Substitutions in a minibinder against DsrE

The target is the bacterial sulfur reduction protein DsrE.

Target sequence: MASCRNPRGSRWGLRPGTVAPGGGEAFKPFFVEAAVAERYLLIITHAKDDEDRANAALAFAAALAADGHEVAIFFLFEGANLARRGVAETIAGRNYAPVRDLLPLLRDAKVELMVCGACAKTYAIGAAELIEGCKIVQIPTVTALMAGRQTLTF

Starting binder sequence: GEEELFREHSKGLSPAQRQLFWLFRRIFIRARRIGNRRETYRRMERILSRRSDEKVVKRARKVMRKILKQ

Predicted structure:
């Protein structure tokens, strides 16, 4: 009879103390870099069709990179248009720094940029039209990158 | 302190500009922790010299230089 189980562990929610009401919220976002750099894959599915979502996705990428995390971006569906030279600079959602102001941060962090080959074909985006550093990839390349990464879809 | 200096120079920025300003601050703080003064200055100037919001860049550069002189 195993008595090491915690059948009375009814103190599940609130005991950890991981959420402190004023912790880190005192008066400023004084975020220090994470104790361990994490690896992220952001799948971005919007561009001019939804500028708020496209801008938010790139703002998340910039913030993660600014904190020292490894960030890779995979442009999919309408988001493939962000891989076309000149498009990302035009994205300006509400309440976000416009994408043109975020791009230097992404370049400094050497964020890996990938676009779905099928989607690039759909939108007639040739290799010569890709933003610098963006590679046309197929699904197996992306799924290989998902290992050991947290994946977020925008 | 340094926190106050950043807060002081964020006054009058729009919400979008302030978001960018805070991103520059986060990069600066990290750069100082992982590199020396020269490496920090070089990285920040590389980022800030690229095309971006001129008002935010000017303020970030000003705060950065004040802090690095200390």
């Amino acid at each position: 009879m195993a008595s090491c189980r915690n059948p009375r562990g009814s103190r599940w929610g609130l005991r950890p103390g991981t959420v402190a009401p004023g912790g880190g919220e005192a008066f400023k976002p004084f975020f220090v870099e994470a104790a361990v750099a994490e690896r992220y894959l952001l799948i971005i599915t919007h561009a001019k069709d939804d500028e708020d979502r496209a801008n938010a996705a790139l703002a998340f990428a910039a913030a993660l990179a600014a904190d020292g995390h490894e960030v890779a971006i995979f442009f999919l569906f309408e988001g493939a248009n962000l891989a076309r030279r000149g498009v990302a600079e035009t994205i300006a959602g509400r309440n976000y720094a416009p994408v043109r102001d975020l791009l230097p941060l992404l370049r400094d962090a050497k964020v890996e940029l990938m676009v779905c080959g099928a989607c690039a074909k759909t939108y007639a985006i040739g290799a010569a039209e890709l933003i610098e550093g963006c590679k046309i990839v197929q699904i197996p390349t992306v799924t290989a990158l998902m290992a050991g990464r947290q994946t977020l879809t925008f | 302190g340094e926190e106050e200096l950043f807060r002081e120079h964020s006054k009058g920025l729009s919400p979008a500009q302030r978001q960018l300003f805070w991103l520059f601050r986060r990069i600066f703080i990290r750069a100082r922790r992982i590199g020396n003064r020269r490496e920090t200055y070089r990285r920040m100037e590389r980022i800030l010299s690229r095309r971006s919001d001129e008002k935010v860049v000017k303020r970030a550069r000003k705060v950065m230089r004040k802090i690095l002189k200390q």

All structures and binding outcomes here are predictions from modeled interfaces, not measurements.

1. Q: In the starting binder, Ile47 in helix 3 rests against target Asp108, and loop residue Ser52 hydrogen-bonds to target Asp101. What does I47N+S52R do?

A: It brings a large predicted loss, and the variant cannot be placed reliably on the target. Losing a nonpolar side chain or crowding the loop could be responsible.

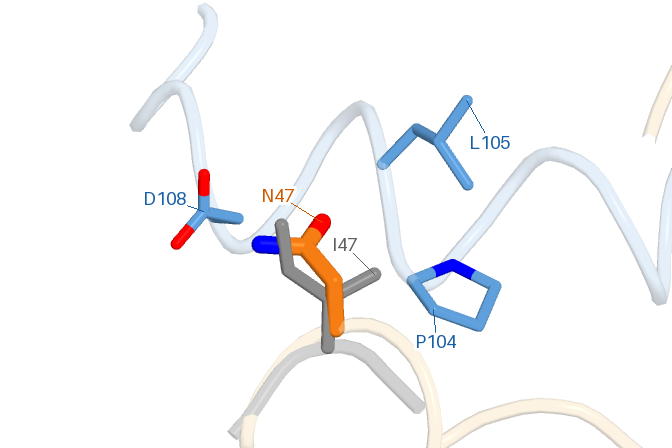
I47N on the earlier design's pose near target Pro104, Leu105 and Asp108, with the old side chain gray, the new one orange and target residues blue. In every panel, a dashed line is a polar contact in that particular model; only those that persist from model to model count as bonds in the text.

2. Q: Binder Leu20 in helix 2 touches target Asp101, while loop residue Arg50 lies against target Pro104 and the like-charged Arg107. How does L20H+R50Y fare?

A: Predicted affinity decreases sharply, with no dependable binding arrangement. Any relief of charge repulsion seems outweighed, though either new ring could be the cause.

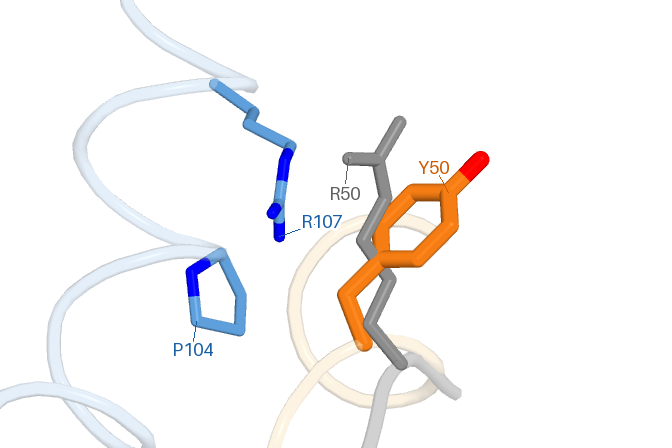
R50Y on the earlier design's pose, beside target Pro104 and Arg107.

3. Q: In binder helix 2, Leu23 sits against target Ala62, Ala63 and Leu105, and Arg33 grazes target Glu33. What follows from L23Y+R33Y?

A: The pair is predicted to be very harmful. Tyr23 hydrogen-bonds to the backbone of target Ala59 and touches Ala63, Leu102 and Leu105, while Tyr33 finds no lasting partner. The binder shifts and its Ser52 loses the bond to target Asp101, suggesting that Tyr23 may be too bulky.

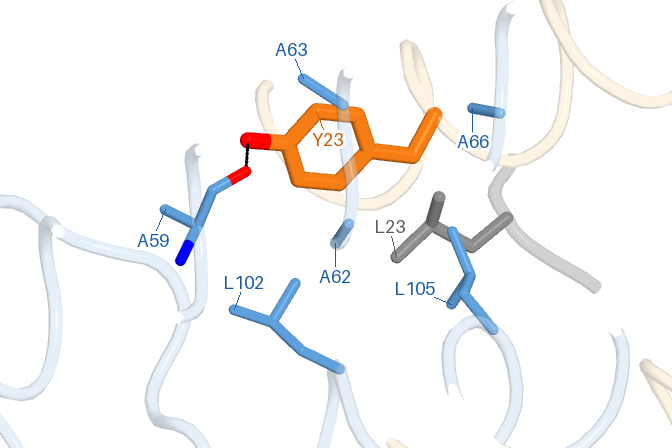
L23Y among target Ala59, Ala62, Ala63, Ala66, Leu102 and Leu105.

4. Q: Binder Trp22 has no stable target contact, whereas its neighbor Leu23 meets target Ala62, Ala63 and Leu105. What about W22D+L23I?

A: A predicted gain makes this the best design so far. Asp22 also stays off the target, and Ile23 only brushes target Ala62, Ala66, Leu102 and Leu105. The binder moves, bringing its Ala16 against target Asn95 and Tyr96, while its Arg43 and Arg50 stop packing against target Asp108 and Arg107, respectively. The new seating may explain the gain, but neither substitution can be credited alone.

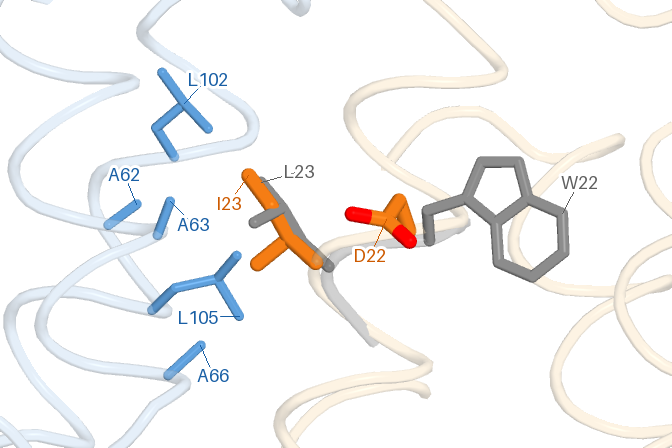
W22D+L23I, with target Ala62, Ala63, Ala66, Leu102 and Leu105.

5. Q: With W22D+L23I carried forward, binder Leu20 touches target Asp101, and Lys58 in helix 4 has no regular partner. Does L20F+K58R help?

A: No, predicted affinity decreases. Phe20 reaches target Asp101 and Leu105, and Arg58 stays clear. The binder shifts and gains some packing, but its Phe24 leaves target Leu105 and its Arg46 loses a salt bridge to target Asp108. The new ring may displace more useful contacts.

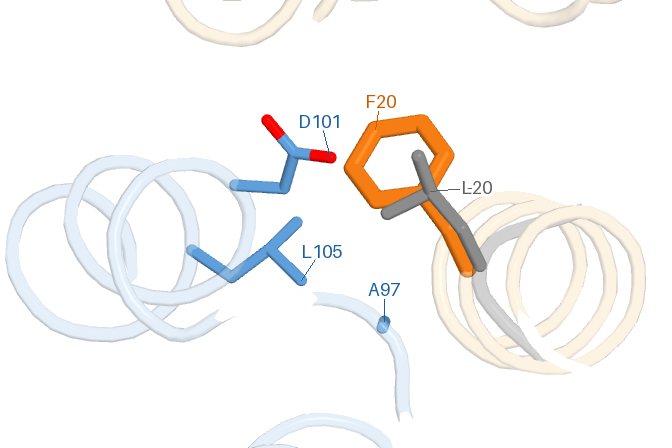
L20F beside target Ala97, Asp101 and Leu105.

6. Q: Binder Gln19 in helix 2 leans on target Tyr96 and hydrogen-bonds to the backbone of Ala97. What is the effect of Q19S?

A: It is predicted to be helpful and joins the best design so far. Ser19 keeps both interactions and also packs against target Ala97. Binder Pro15, Leu20 and Arg26 gain contacts with target Asn95, Ala97 and Ala63, respectively, although binder Ala16 leaves Asn95 and Ile47 loosens from target Asp108. A shorter polar side chain probably lets the helix settle closer.

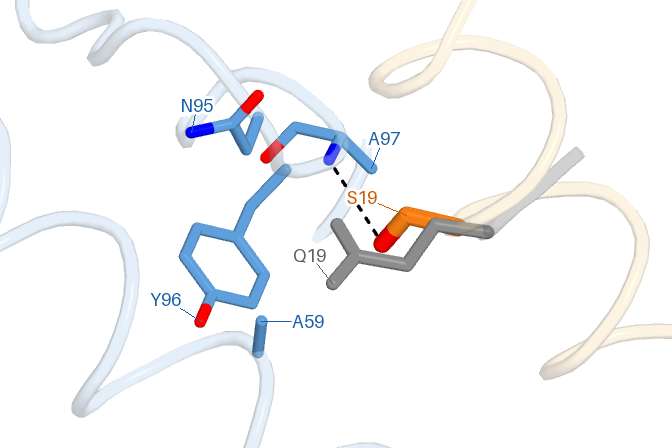
Q19S with target Ala59, Asn95, Tyr96 and Ala97.

7. Q: Binder Ser10 in helix 1 makes no persistent contact, and Ser19 now nestles against target Tyr96 and Ala97. How does S10A+S19Q compare?

A: The result is a predicted loss. Ala10 stays off the target, and Gln19 retains the backbone hydrogen bond. However, binder Leu20 loses target Ala97, and binder Arg26 loses target Ala63 and Ala66. This largely reverses the previous variant's changes, again suggesting that a small residue suits position 19.

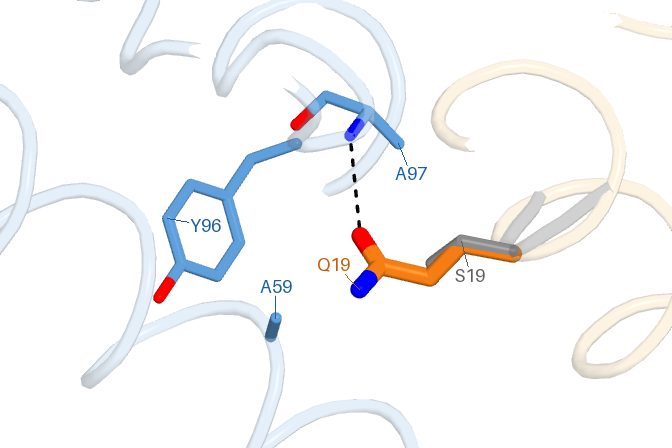
S19Q near target Ala59, Tyr96 and Ala97, with the old binder laid onto the new pose.

8. Q: Binder Phe24 in helix 2 rests on target Leu105, and Ile47 only skims target Leu105 and Asp108. What happens with F24T+I47L?

A: Predicted affinity decreases steeply. Thr24 has no lasting contact, and binder Arg26 slips off target Ala63 and Ala66. Binder Leu47 and Arg51 now meet target Leu105, but apparently cannot replace the broad nonpolar face of phenylalanine.

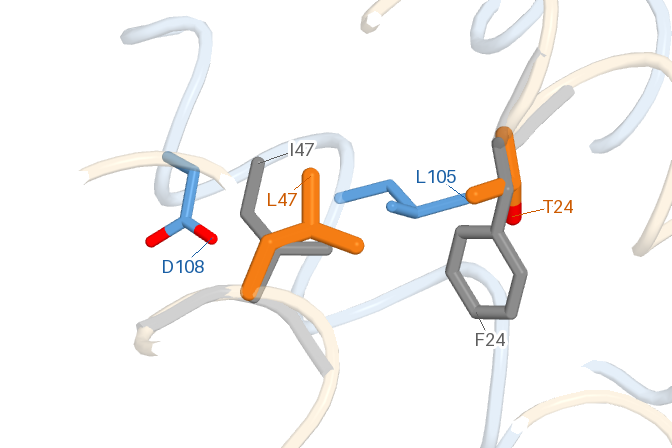
F24T+I47L near target Leu105 and Asp108, with the old binder laid onto the new pose.

9. Q: Binder Leu20 lies against target Ala97 and Asp101, with Ile47 at the fringe of target Leu105 and Asp108. What does L20D+I47V yield?

A: It yields a large predicted loss and no trustworthy model of the complex. Asp20 would put a negative charge beside target Asp101, a plausible cause, although Val47 may contribute.

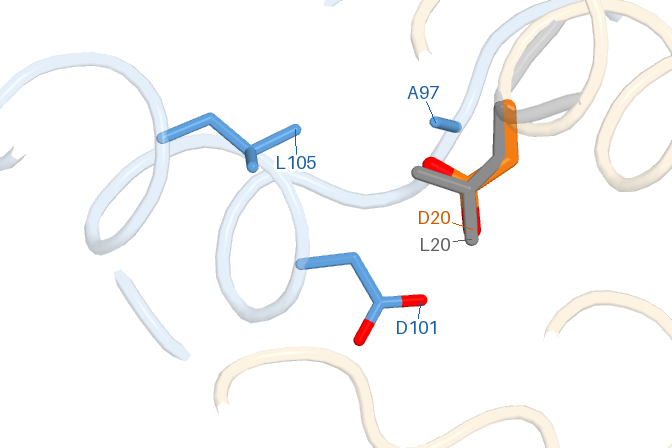
L20D on the earlier design's pose, near target Ala97, Asp101 and Leu105.

10. Q: Binder Arg26 in helix 2 runs along target Ala63, Ala66 and Asp67, forming a salt bridge with Asp67. Binder Leu20 touches target Ala97 and Asp101. How does L20R+R26K fare?

A: This variant is predicted to be very harmful, and its placement is uncertain. Positive charges near the target's aspartates seem insufficient, perhaps because the shapes of Leu20 and Arg26 matter too.

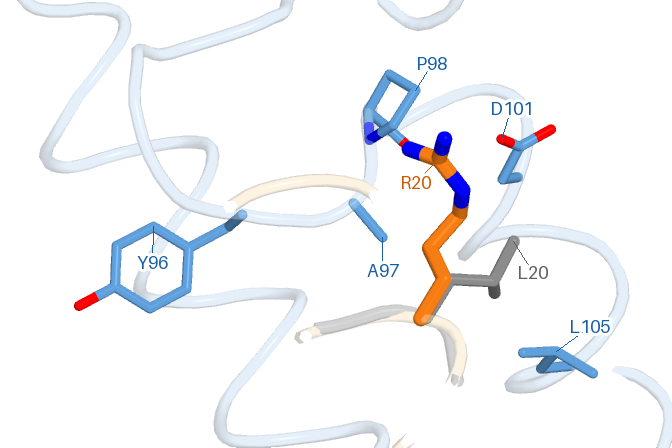
L20R on the earlier design's pose, with target Tyr96, Ala97, Pro98, Asp101 and Leu105.

11. Q: Binder Arg26 pairs with target Asp67, and loop residue Asp53 just reaches target Asp101. What comes of R26L+D53R?

A: A large predicted loss follows. Leu26 keeps target Ala63 and Ala66 but cannot form the salt bridge, and Arg53 finds no steady partner. Binder Arg51 gains a salt bridge to target Asp101 but also approaches the like-charged Arg100. The missing charge pair at position 26 is a likely cause.

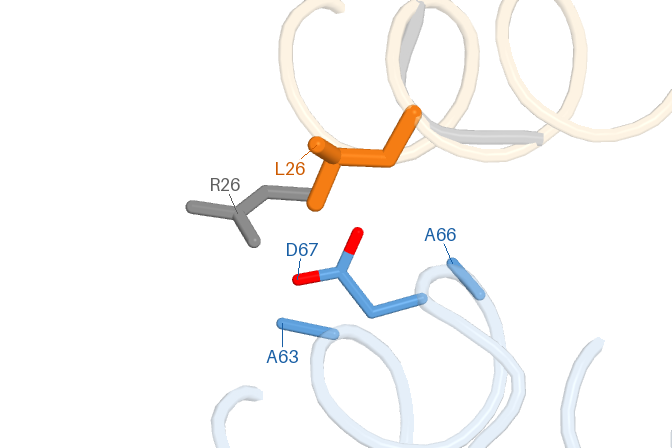
R26L beside target Ala63, Ala66 and Asp67.

12. Q: Next to binder Arg26 and its salt bridge to target Asp67, Ile27 touches target Ala66. What does R26L+I27N do?

A: Predicted affinity decreases greatly. Leu26 touches target Ala63, Ala66 and Asp67, and Asn27 still meets Ala66. Packing persists without the salt bridge, which again points to the charge, though polar asparagine may also suit alanine poorly.

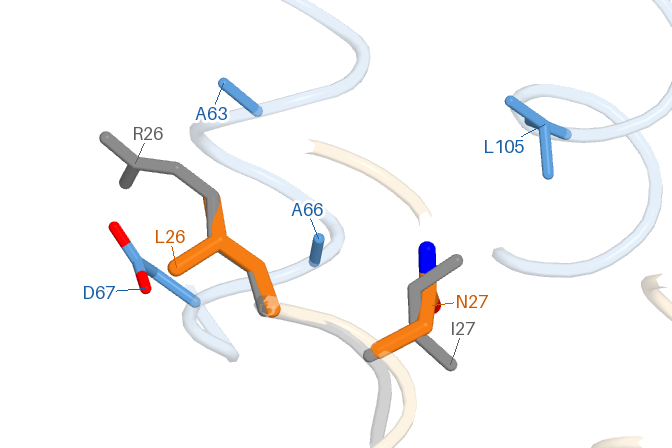
R26L+I27N with target Ala63, Ala66, Asp67 and Leu105.

13. Q: In the best design so far, binder Arg50 forms a salt bridge with target Asp108. What is the effect of R50V?

A: It is predicted to be harmless, leaving binding about the same, and is not carried forward. Val50 rests on target Pro104, and binder Ile47 regains target Asp108. The new packing may offset the lost salt bridge, or that bridge may contribute little.

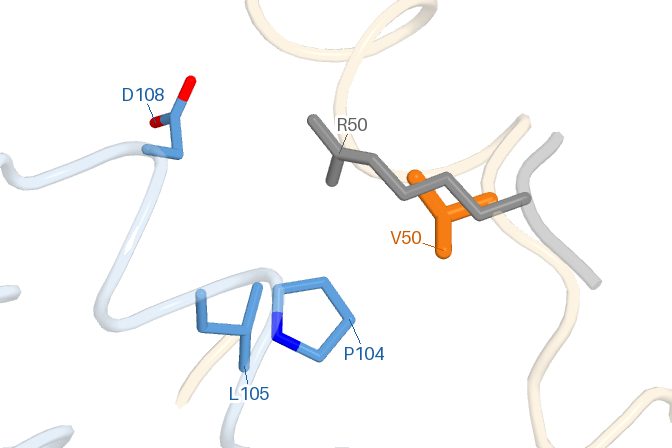
R50V near target Pro104, Leu105 and Asp108.

14. Q: Binder Arg30 in helix 2 lies against target Asp67 and Gly68. How does R30K compare?

A: Predicted affinity decreases. Lys30 keeps target Gly68 but loses Asp67. Since the charge is unchanged, arginine's longer reach and flat end probably matter.

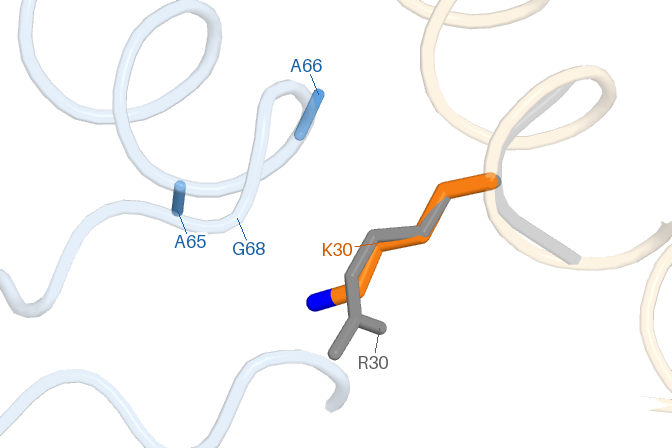
R30K near target Ala65, Ala66 and Gly68, with the old binder laid onto the new pose.

15. Q: Binder Leu20 spans target Ala97 and Asp101. What happens with L20A?

A: This single substitution causes a large predicted loss. Ala20 hardly reaches target Ala97. Binder Ser19 stops packing against that residue and Phe24 leaves target Leu105, though binder Ile27 and Arg51 gain contacts. Leucine's bulk appears to support its neighbors' fit.

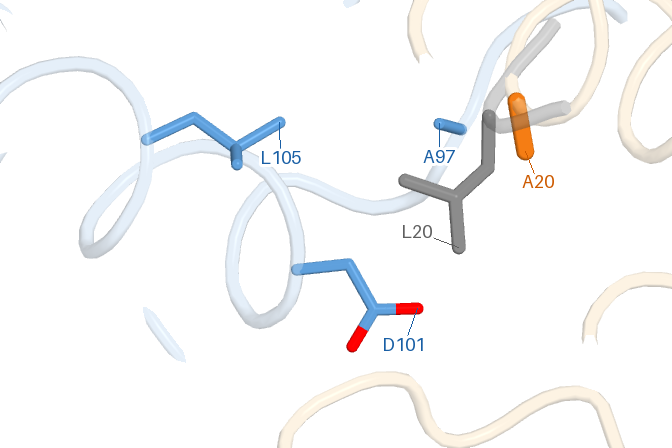
L20A with target Ala97, Asp101 and Leu105.

16. Q: Binder Leu20 contacts target Ala97 and Asp101, and Arg50 pairs with target Asp108. What does L20I+R50H bring?

A: The pair is predicted to be harmful. Ile20 keeps both contacts and adds target Leu105, while His50 trades the salt bridge for target Pro104. Binder Pro15, Ser19 and Arg26 lose packing against target Asn95, Ala97 and Ala63, respectively. Because position 50 tolerates valine, isoleucine's different branching is the likelier cause, though histidine is not ruled out.

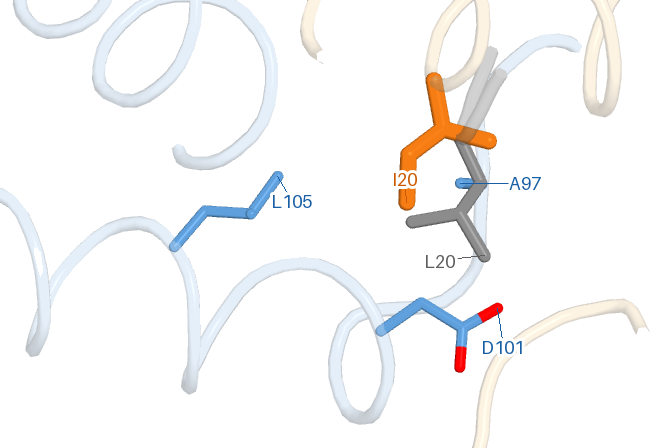
L20I beside target Ala97, Asp101 and Leu105.

The best design overall is variant 6, which carries Q19S+W22D+L23I and shows a large predicted gain over the start, with a confidently modeled interface.

Final binder sequence: GEEELFREHSKGLSPAQRSLFDIFRRIFIRARRIGNRRETYRRMERILSRRSDEKVVKRARKVMRKILKQ

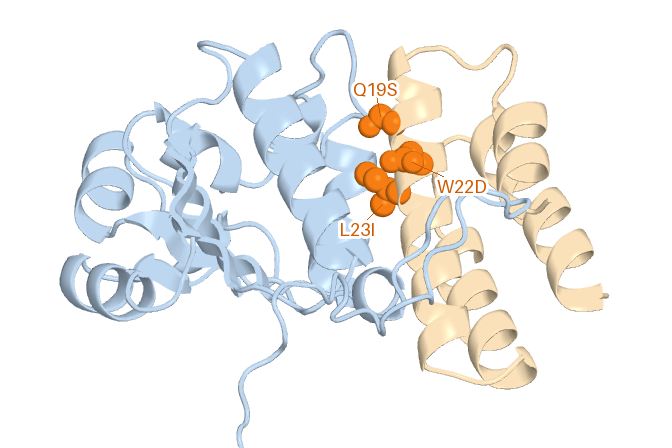
The whole final complex, with the target pale blue, the binder pale orange and side chains that differ from the start as orange spheres.

The predictions favor an interface carried by binder helix 2. At one end, Pro15 meets target Asn95, and a small polar Ser19 fits against target Tyr96 and Ala97 while bonding to the backbone. Position 20 favors leucine against target Ala97 and Asp101, since every variant replacing it shows a predicted loss, though only alanine is tested alone. Ile23 and Asp22 are favored as a pair.

Further along, the predictions favor keeping nonpolar Phe24 on target Leu105, Ile27 on target Ala66 and the Arg26 salt bridge to target Asp67, all on evidence from paired substitutions. Position 30 prefers arginine to lysine beside target Asp67 and Gly68, while position 50 accepts valine in place of its salt bridge.

The changes to avoid in these models are glutamine at binder position 19, alanine at 20 and, less certainly, rings or charges at 20, tyrosine at 23, a small polar residue at 24 and removal of the positive charge at 26.